A binder for the UPF0235 protein FD136_1592 from Bacteroidota faces a mixed surface, where β-strands and their loops set aromatic and aliphatic side chains among amides and charges. It has to cover nonpolar groups while finding hydrogen-bond partners for the polar groups that it shields from water.

The target sequence is MESFYSWDDDVLVLNILGTPGAKLNKIGKVKGNQLKVSVTAQPTDGKATDHMIAFLATQFKVAQKDIELVFGQFSIHKQLRIKNPSKLPAGITRK

The starting design, a helical minibinder of 63 residues, is MDEFIRLLGQFLLAVQRRNFRRAKRLFSKLRKLNEEAKKEGGPEGMEVMAMFEEAKRYLEEHQ

Predicted starting complex, target first:
């Protein structure tokens, strides 16, 4: 089984399956090699990605500037880099 | 679509780990699926084509 994350030194790299227009923001289950992440922002809202980054910043306890979108600006399939997260939800472990 | 997404996830992680041999092999598989998507068209086909073009740029930028 392929993982949904990997480490580049202390930077966490995540494959995300986004679910915009959800009832609440949450980190969901892993589907294949993607971590499901729900946000309340609508899919046609130009700020849905920003809402996701803000939410994930709270969950990984980093500043928003510590999260970089490296793939999927306009897709529900995204890859993010998170610098030195203080909290690791979804069963993520350091190497 | 499911196979494309699985291979895309593997490809993206391979690039981030600088395993360009694996990334290039996965990219070749993504390219074949993109050609099938071009023939089928429709909303899913257009989504695959858009993700493939982004994946191509991603590989070029990280090598």

All structures and changes in binding described here come from computation, not experiment. Each candidate introduces one or more swaps into the template, the best binder so far, whose first and third helices form most of the interface.

The first candidate combines R17T and E54M. Binder Arg17, on the first helix, rests against target Ser6, while Glu54, on the third, lies against target Phe71 and hydrogen-bonds to the Gly72 backbone. Predicted binding is far looser than the template's. No reliable pose emerges, and this pair alone cannot show which swap is responsible.

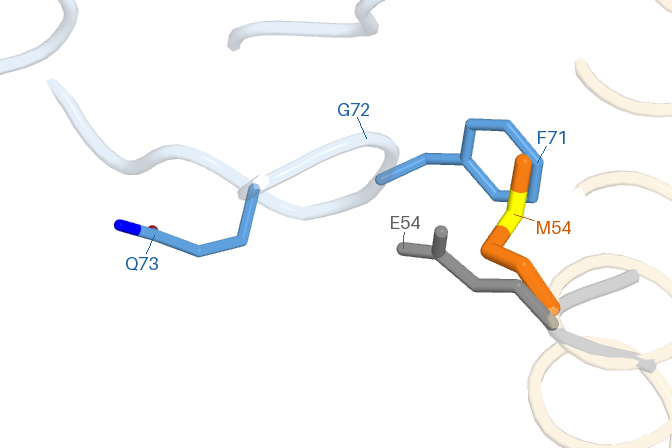
E54M, overlaid on the earlier pose, with the old side chain gray, the new one orange, and target Phe71, Gly72 and Gln73 blue. Only one of the repeated predictions is pictured each time, with dashes for its possible hydrogen bonds; the text counts only contacts that most of the models share.

Q16T shortens a first-helix glutamine that touches target Val13 and Gln79 and hydrogen-bonds to Arg81. The swap is predicted to hinder binding. The binder cannot be placed with confidence, perhaps because threonine is too short to reach the same partners.

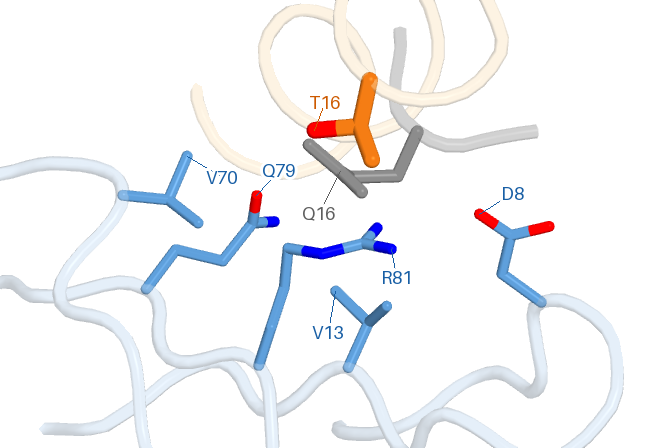
Q16T beside target Val13, Gln79 and Arg81.

P43E and H62N alter third-helix residues with no lasting target contact. Together they are computed to stabilize binding, and both enter the template. Neither new residue engages the target steadily, so contacts do not explain the gain. Replacing proline may favor the helix, but neither swap is tested alone.

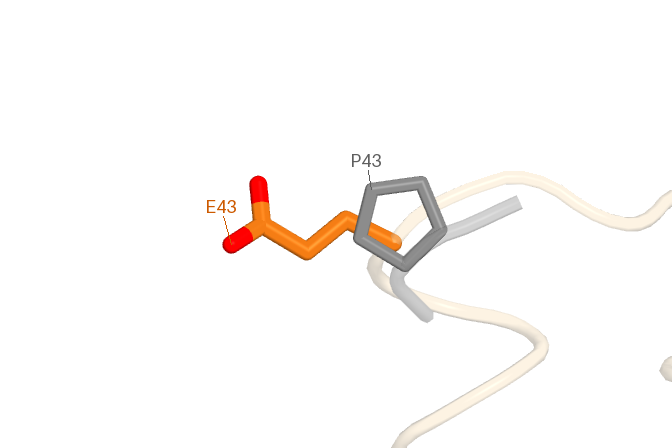
P43E, with no target residue near enough to draw.

L13N places an amide where a first-helix leucine lies against target Tyr5 and Asn15. Predicted binding worsens. Asn13 hydrogen-bonds to target Gln79, but backbone hydrogen bonds at binder Gly9 and Leu12 disappear, as does Gln16's contact with target Val13. The new bond apparently cannot repay these losses.

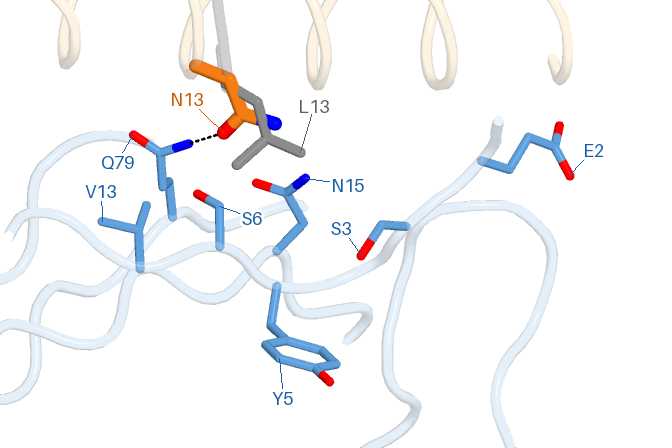
L13N among target Tyr5, Asn15 and Gln79.

I5H replaces a first-helix isoleucine nestled against target Gln34 and His77. The modelled interface is far less stable. No dependable pose is found; a flat, polar imidazole may fit poorly in a space that held an aliphatic group.

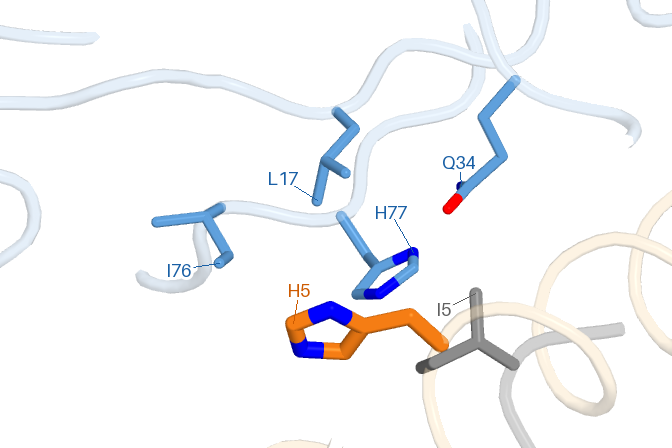
I5H near target Gln34 and His77.

L12K and Y58K change residues on the first and third helices. Leu12 touches target Phe71 and Gln79, Tyr58 touches target Val70 and Phe71, and each hydrogen-bonds with Gln79. Expected affinity falls sharply. The complex has no clear geometry, plausibly because charges now confront a nonpolar patch, though the two effects cannot be separated.

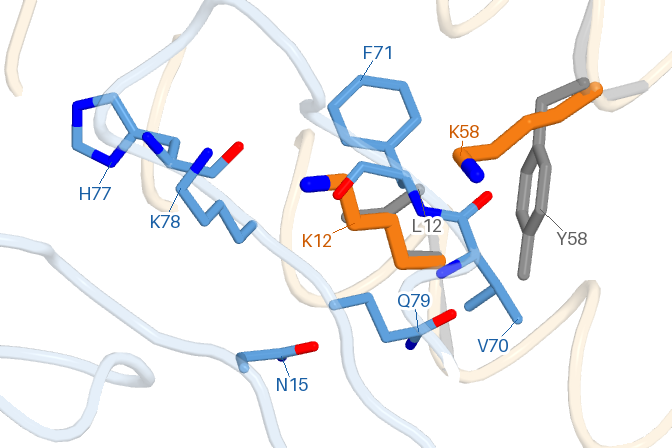
L12K and Y58K overlaid on the earlier pose, with target Val70, Phe71 and Gln79.

E54N exchanges the glutamate spanning target Phe71 and the Gly72 backbone for a shorter, neutral amide. The candidate is predicted to bind far more loosely. Its placement is uncertain, but asparagine may lack the reach or charge that this arrangement needs.

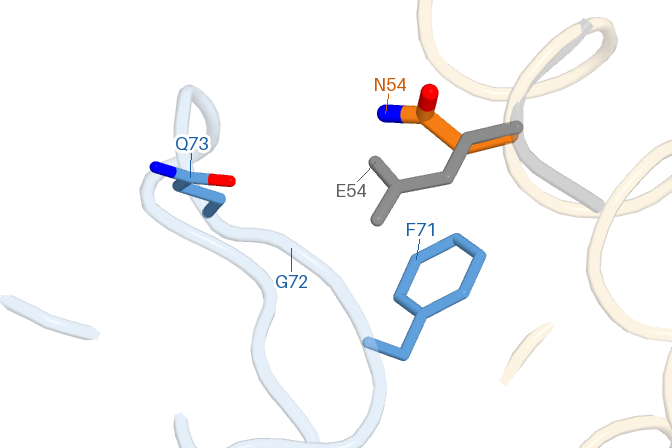
E54N overlaid on the earlier pose, beside target Phe71 and Gly72.

A55F enlarges a third-helix alanine that only grazes target Phe71. In the model, this greatly hinders binding. No convincing pose results, which suggests that there is too little room for another ring.

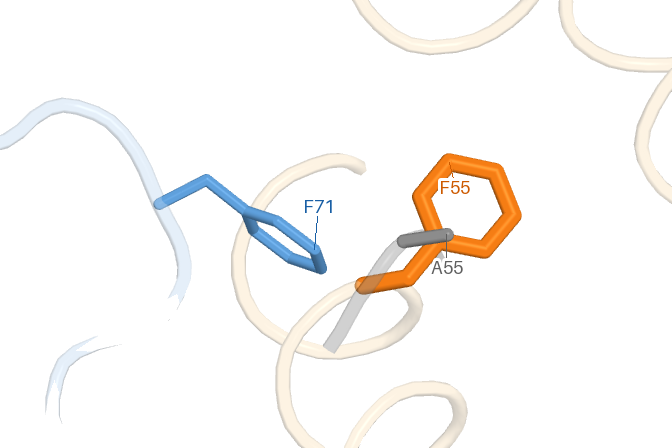
A55F next to target Phe71.

L13T substitutes a small, β-branched residue for the leucine contacting target Tyr5 and Asn15. The computed effect is destabilizing. Thr13 merely brushes target Gln79, and although binder Met51 gains contact with target Phe71, the backbone bonds at binder Gly9 and Leu12 are lost again. Leucine's bulk may help seat this helix.

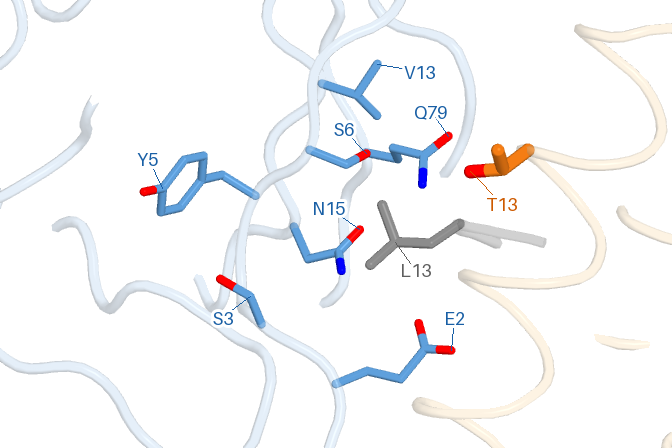
L13T with target Tyr5, Asn15 and Gln79.

L13I and R17K are conservative swaps of that same leucine and of the arginine against target Ser6. Binding is predicted to worsen. Ile13 keeps target Asn15 but loses Tyr5, and Lys17 scarcely reaches Ser6. Either loss of packing could be responsible.

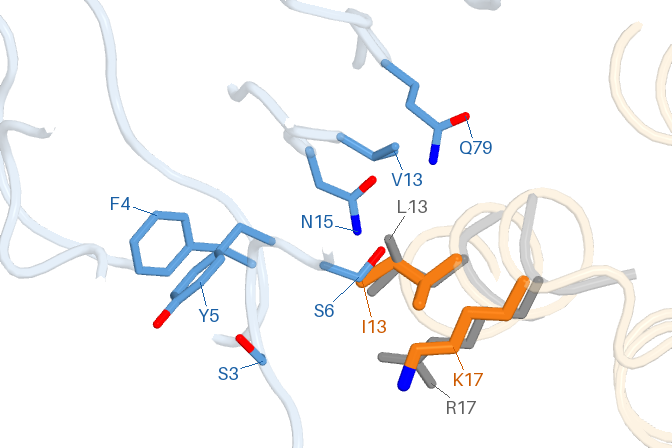
L13I and R17K near target Tyr5, Ser6 and Asn15.

L12Q makes a polar residue of the leucine lying against target Phe71 and Gln79. The predicted interface is much less stable. No trustworthy pose remains, and this single swap suggests that position 12 needs a hydrophobic side chain to cover the target's ring.

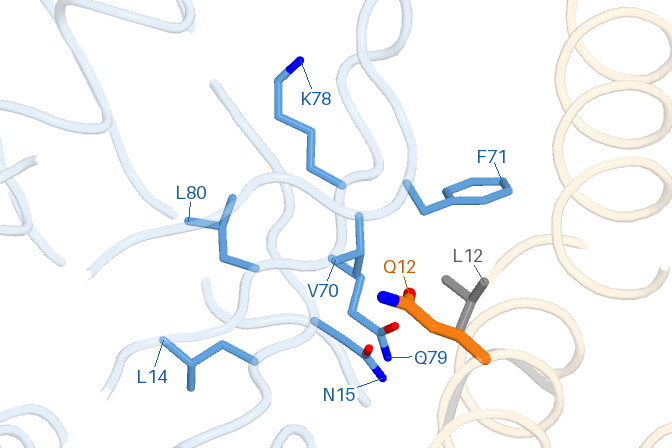
L12Q overlaid on the earlier pose, with target Phe71 and Gln79.

L13S leaves only a small hydroxyl-bearing side chain where leucine meets target Tyr5 and Asn15. Computed affinity is lowered. Ser13 just skims target Met1, and backbone bonds at binder Arg6, Gly9 and Leu12 vanish. As with asparagine and threonine, a smaller polar group seems to support the helix poorly.

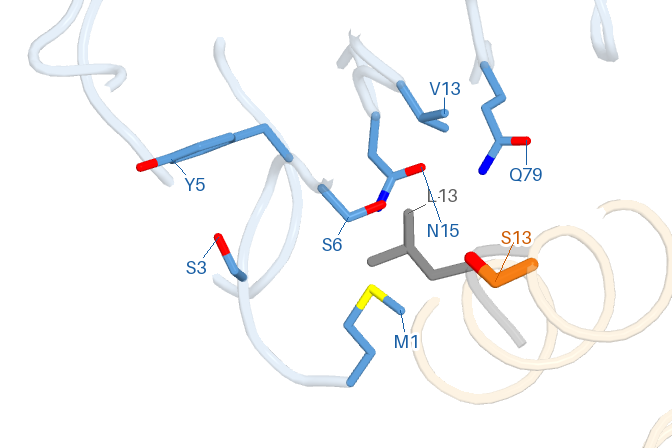
L13S with target Met1, Tyr5 and Asn15.

E54M, now alone, removes the carboxylate from the residue contacting target Phe71 and Gly72. Modelled binding is far looser. There is no settled pose, and this swap could by itself account for the first candidate's result. Methionine offers length and asparagine polarity, but the site appears to need glutamate's combination of reach and hydrogen bonding.

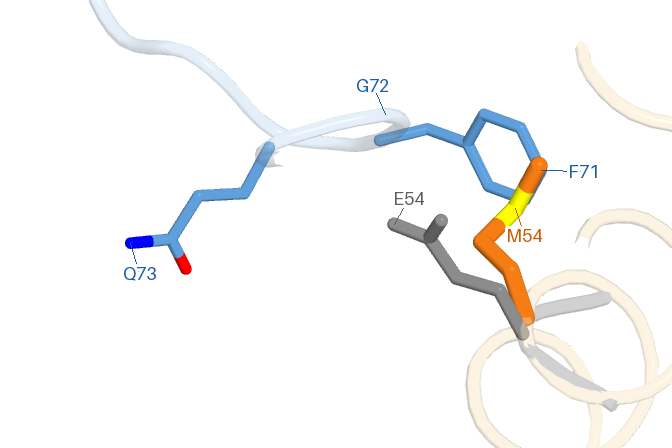
E54M overlaid on the earlier pose, near target Phe71, Gly72 and Gln73.

I5L moves the branch point of the side chain against target Gln34 and His77. It is predicted to help binding greatly, and joins the template. Leu5 keeps both contacts and adds a backbone hydrogen bond with target Asn33. The pose shifts, so that binder Arg17 forms a salt bridge with target Asp8, Gln16 meets target Val70, and Arg6 bonds backbone to backbone with target Met1. Earlier backbone bonds at binder Arg6, Gly9 and Leu12 are lost, so they are not indispensable. The gain probably reflects the new seating as a whole.

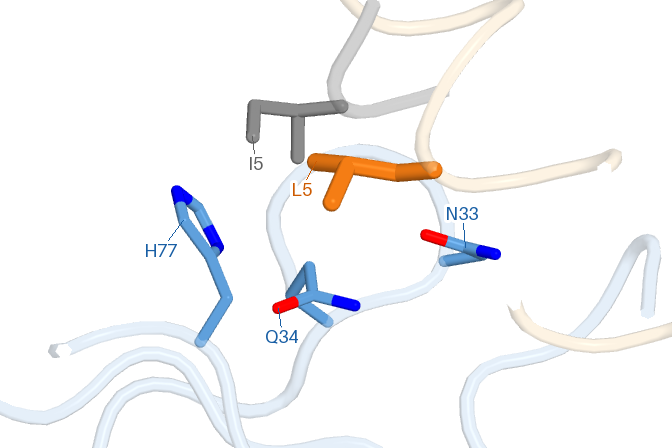
I5L beside target Asn33, Gln34 and His77.

G9Y installs a large aromatic side chain on the first helix, where glycine has only glancing contact with target Met1 and Gln79. The swap is computed to be stabilizing and is carried forward. Tyr9 fits against target Asn15, Asn33, Gln34, Lys78 and Gln79, hydrogen-bonding to Gln34 and the backbones of Ile16 and Lys78. Binder Leu5 gives up target Asn33 and Gln34, while Arg17 gains a bond to the target's Trp7 backbone and Glu47 one to target His77. Tyrosine plausibly suits this polar patch because it fills space while also supplying hydrogen bonds.

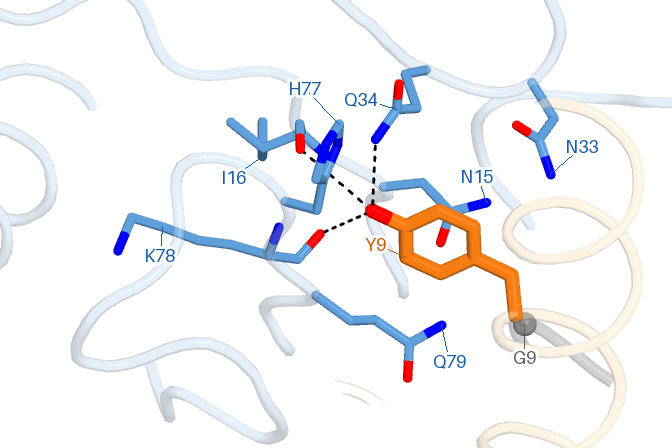
G9Y among target Asn15, Ile16, Gln34, Lys78 and Gln79.

M51P replaces a third-helix methionine that bridges target Phe71 and His77. Predicted binding worsens greatly. Pro51 hardly reaches Phe71, and binder Tyr9 and Arg17 lose their bonds to the target's Ile16 and Trp7 backbones. Lost packing is a likely cause, possibly compounded by proline distorting the helix.

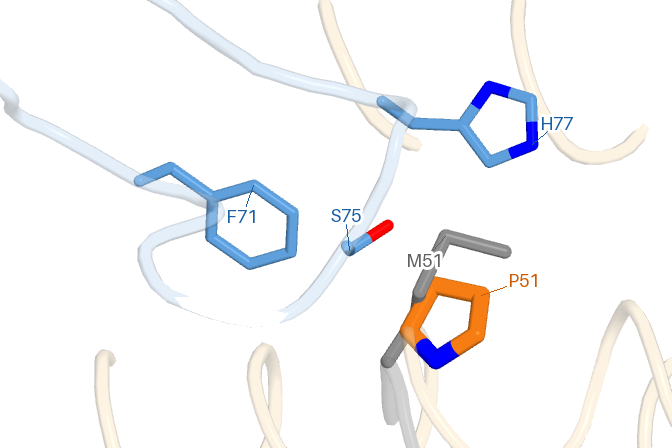
M51P near target Phe71, Ser75 and His77.

L5I and R17K alter the leucine touching target His77 and the arginine engaging target Trp7 and Asp8. The modelled interface is about as stable as before, and the template is retained. Ile5 still touches His77, whereas Lys17 finds no steady partner. Unless the swaps offset each other, the salt bridge seems dispensable, and leucine's advantage may fade once Tyr9 is present.

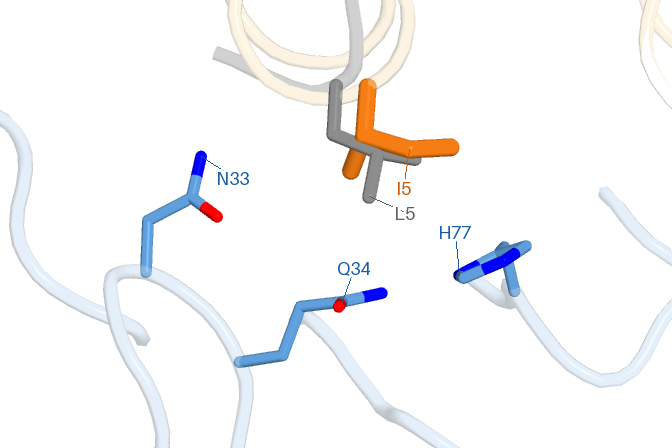
L5I beside target Asn33, Gln34 and His77.

M51A trims the methionine across target Phe71 and His77 to a methyl side chain. Expected affinity drops steeply. Ala51 only grazes Phe71, and binder Arg17 loses its bond to target Trp7 and its packing against Asp8. Since alanine favors helices, missing nonpolar bulk is the simplest explanation for both swaps at this position.

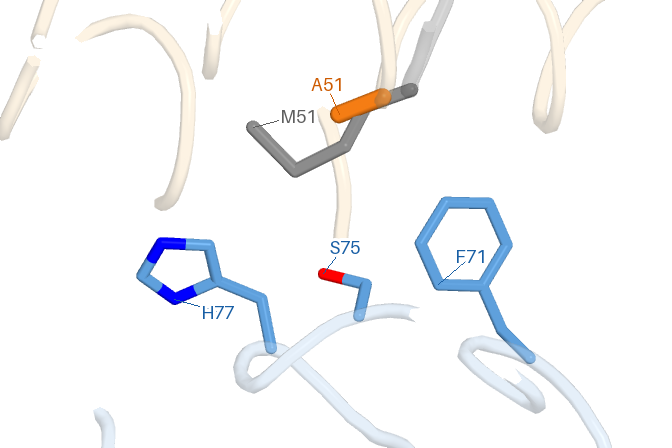
M51A near target Phe71, Ser75 and His77.

The best design overall carries I5L, G9Y, P43E and H62N. Its interface is confidently modelled, and it is predicted to bind far better than the starting design.

Its sequence is MDEFLRLLYQFLLAVQRRNFRRAKRLFSKLRKLNEEAKKEGGEEGMEVMAMFEEAKRYLEENQ

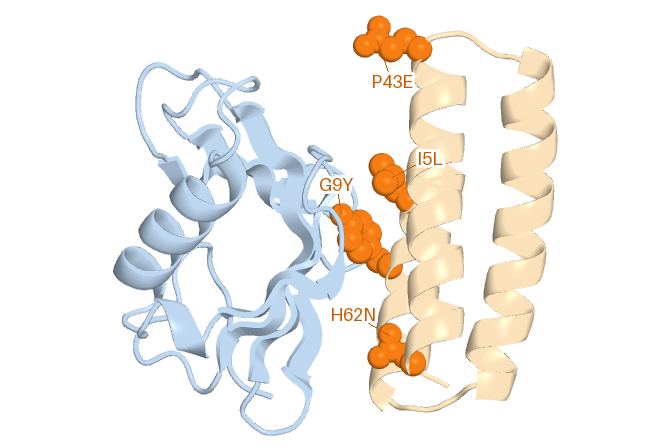
The whole final complex, with the target pale blue, the binder pale orange and the side chains that differ from the start as orange spheres.

The predictions favor a binder that covers target Phe71 and His77 with nonpolar side chains, namely an aliphatic residue at position 5, leucine at 12 and the long methionine at 51. Binder Leu8 and Tyr58 extend this packing, though neither is varied alone. Around that core, they favor side chains that combine reach with hydrogen bonding: Tyr9 among the target's amides, Gln16 toward target Gln79 and Arg81, and Glu54 toward the target's Gly72 backbone. Leucine remains the preferred residue at 13, while position 17 appears more forgiving in the final pose. They disfavor histidine at 5, polar groups at 12 or 13, shorter side chains at 16 or 51, methionine or asparagine at 54, and a bulky ring at 55.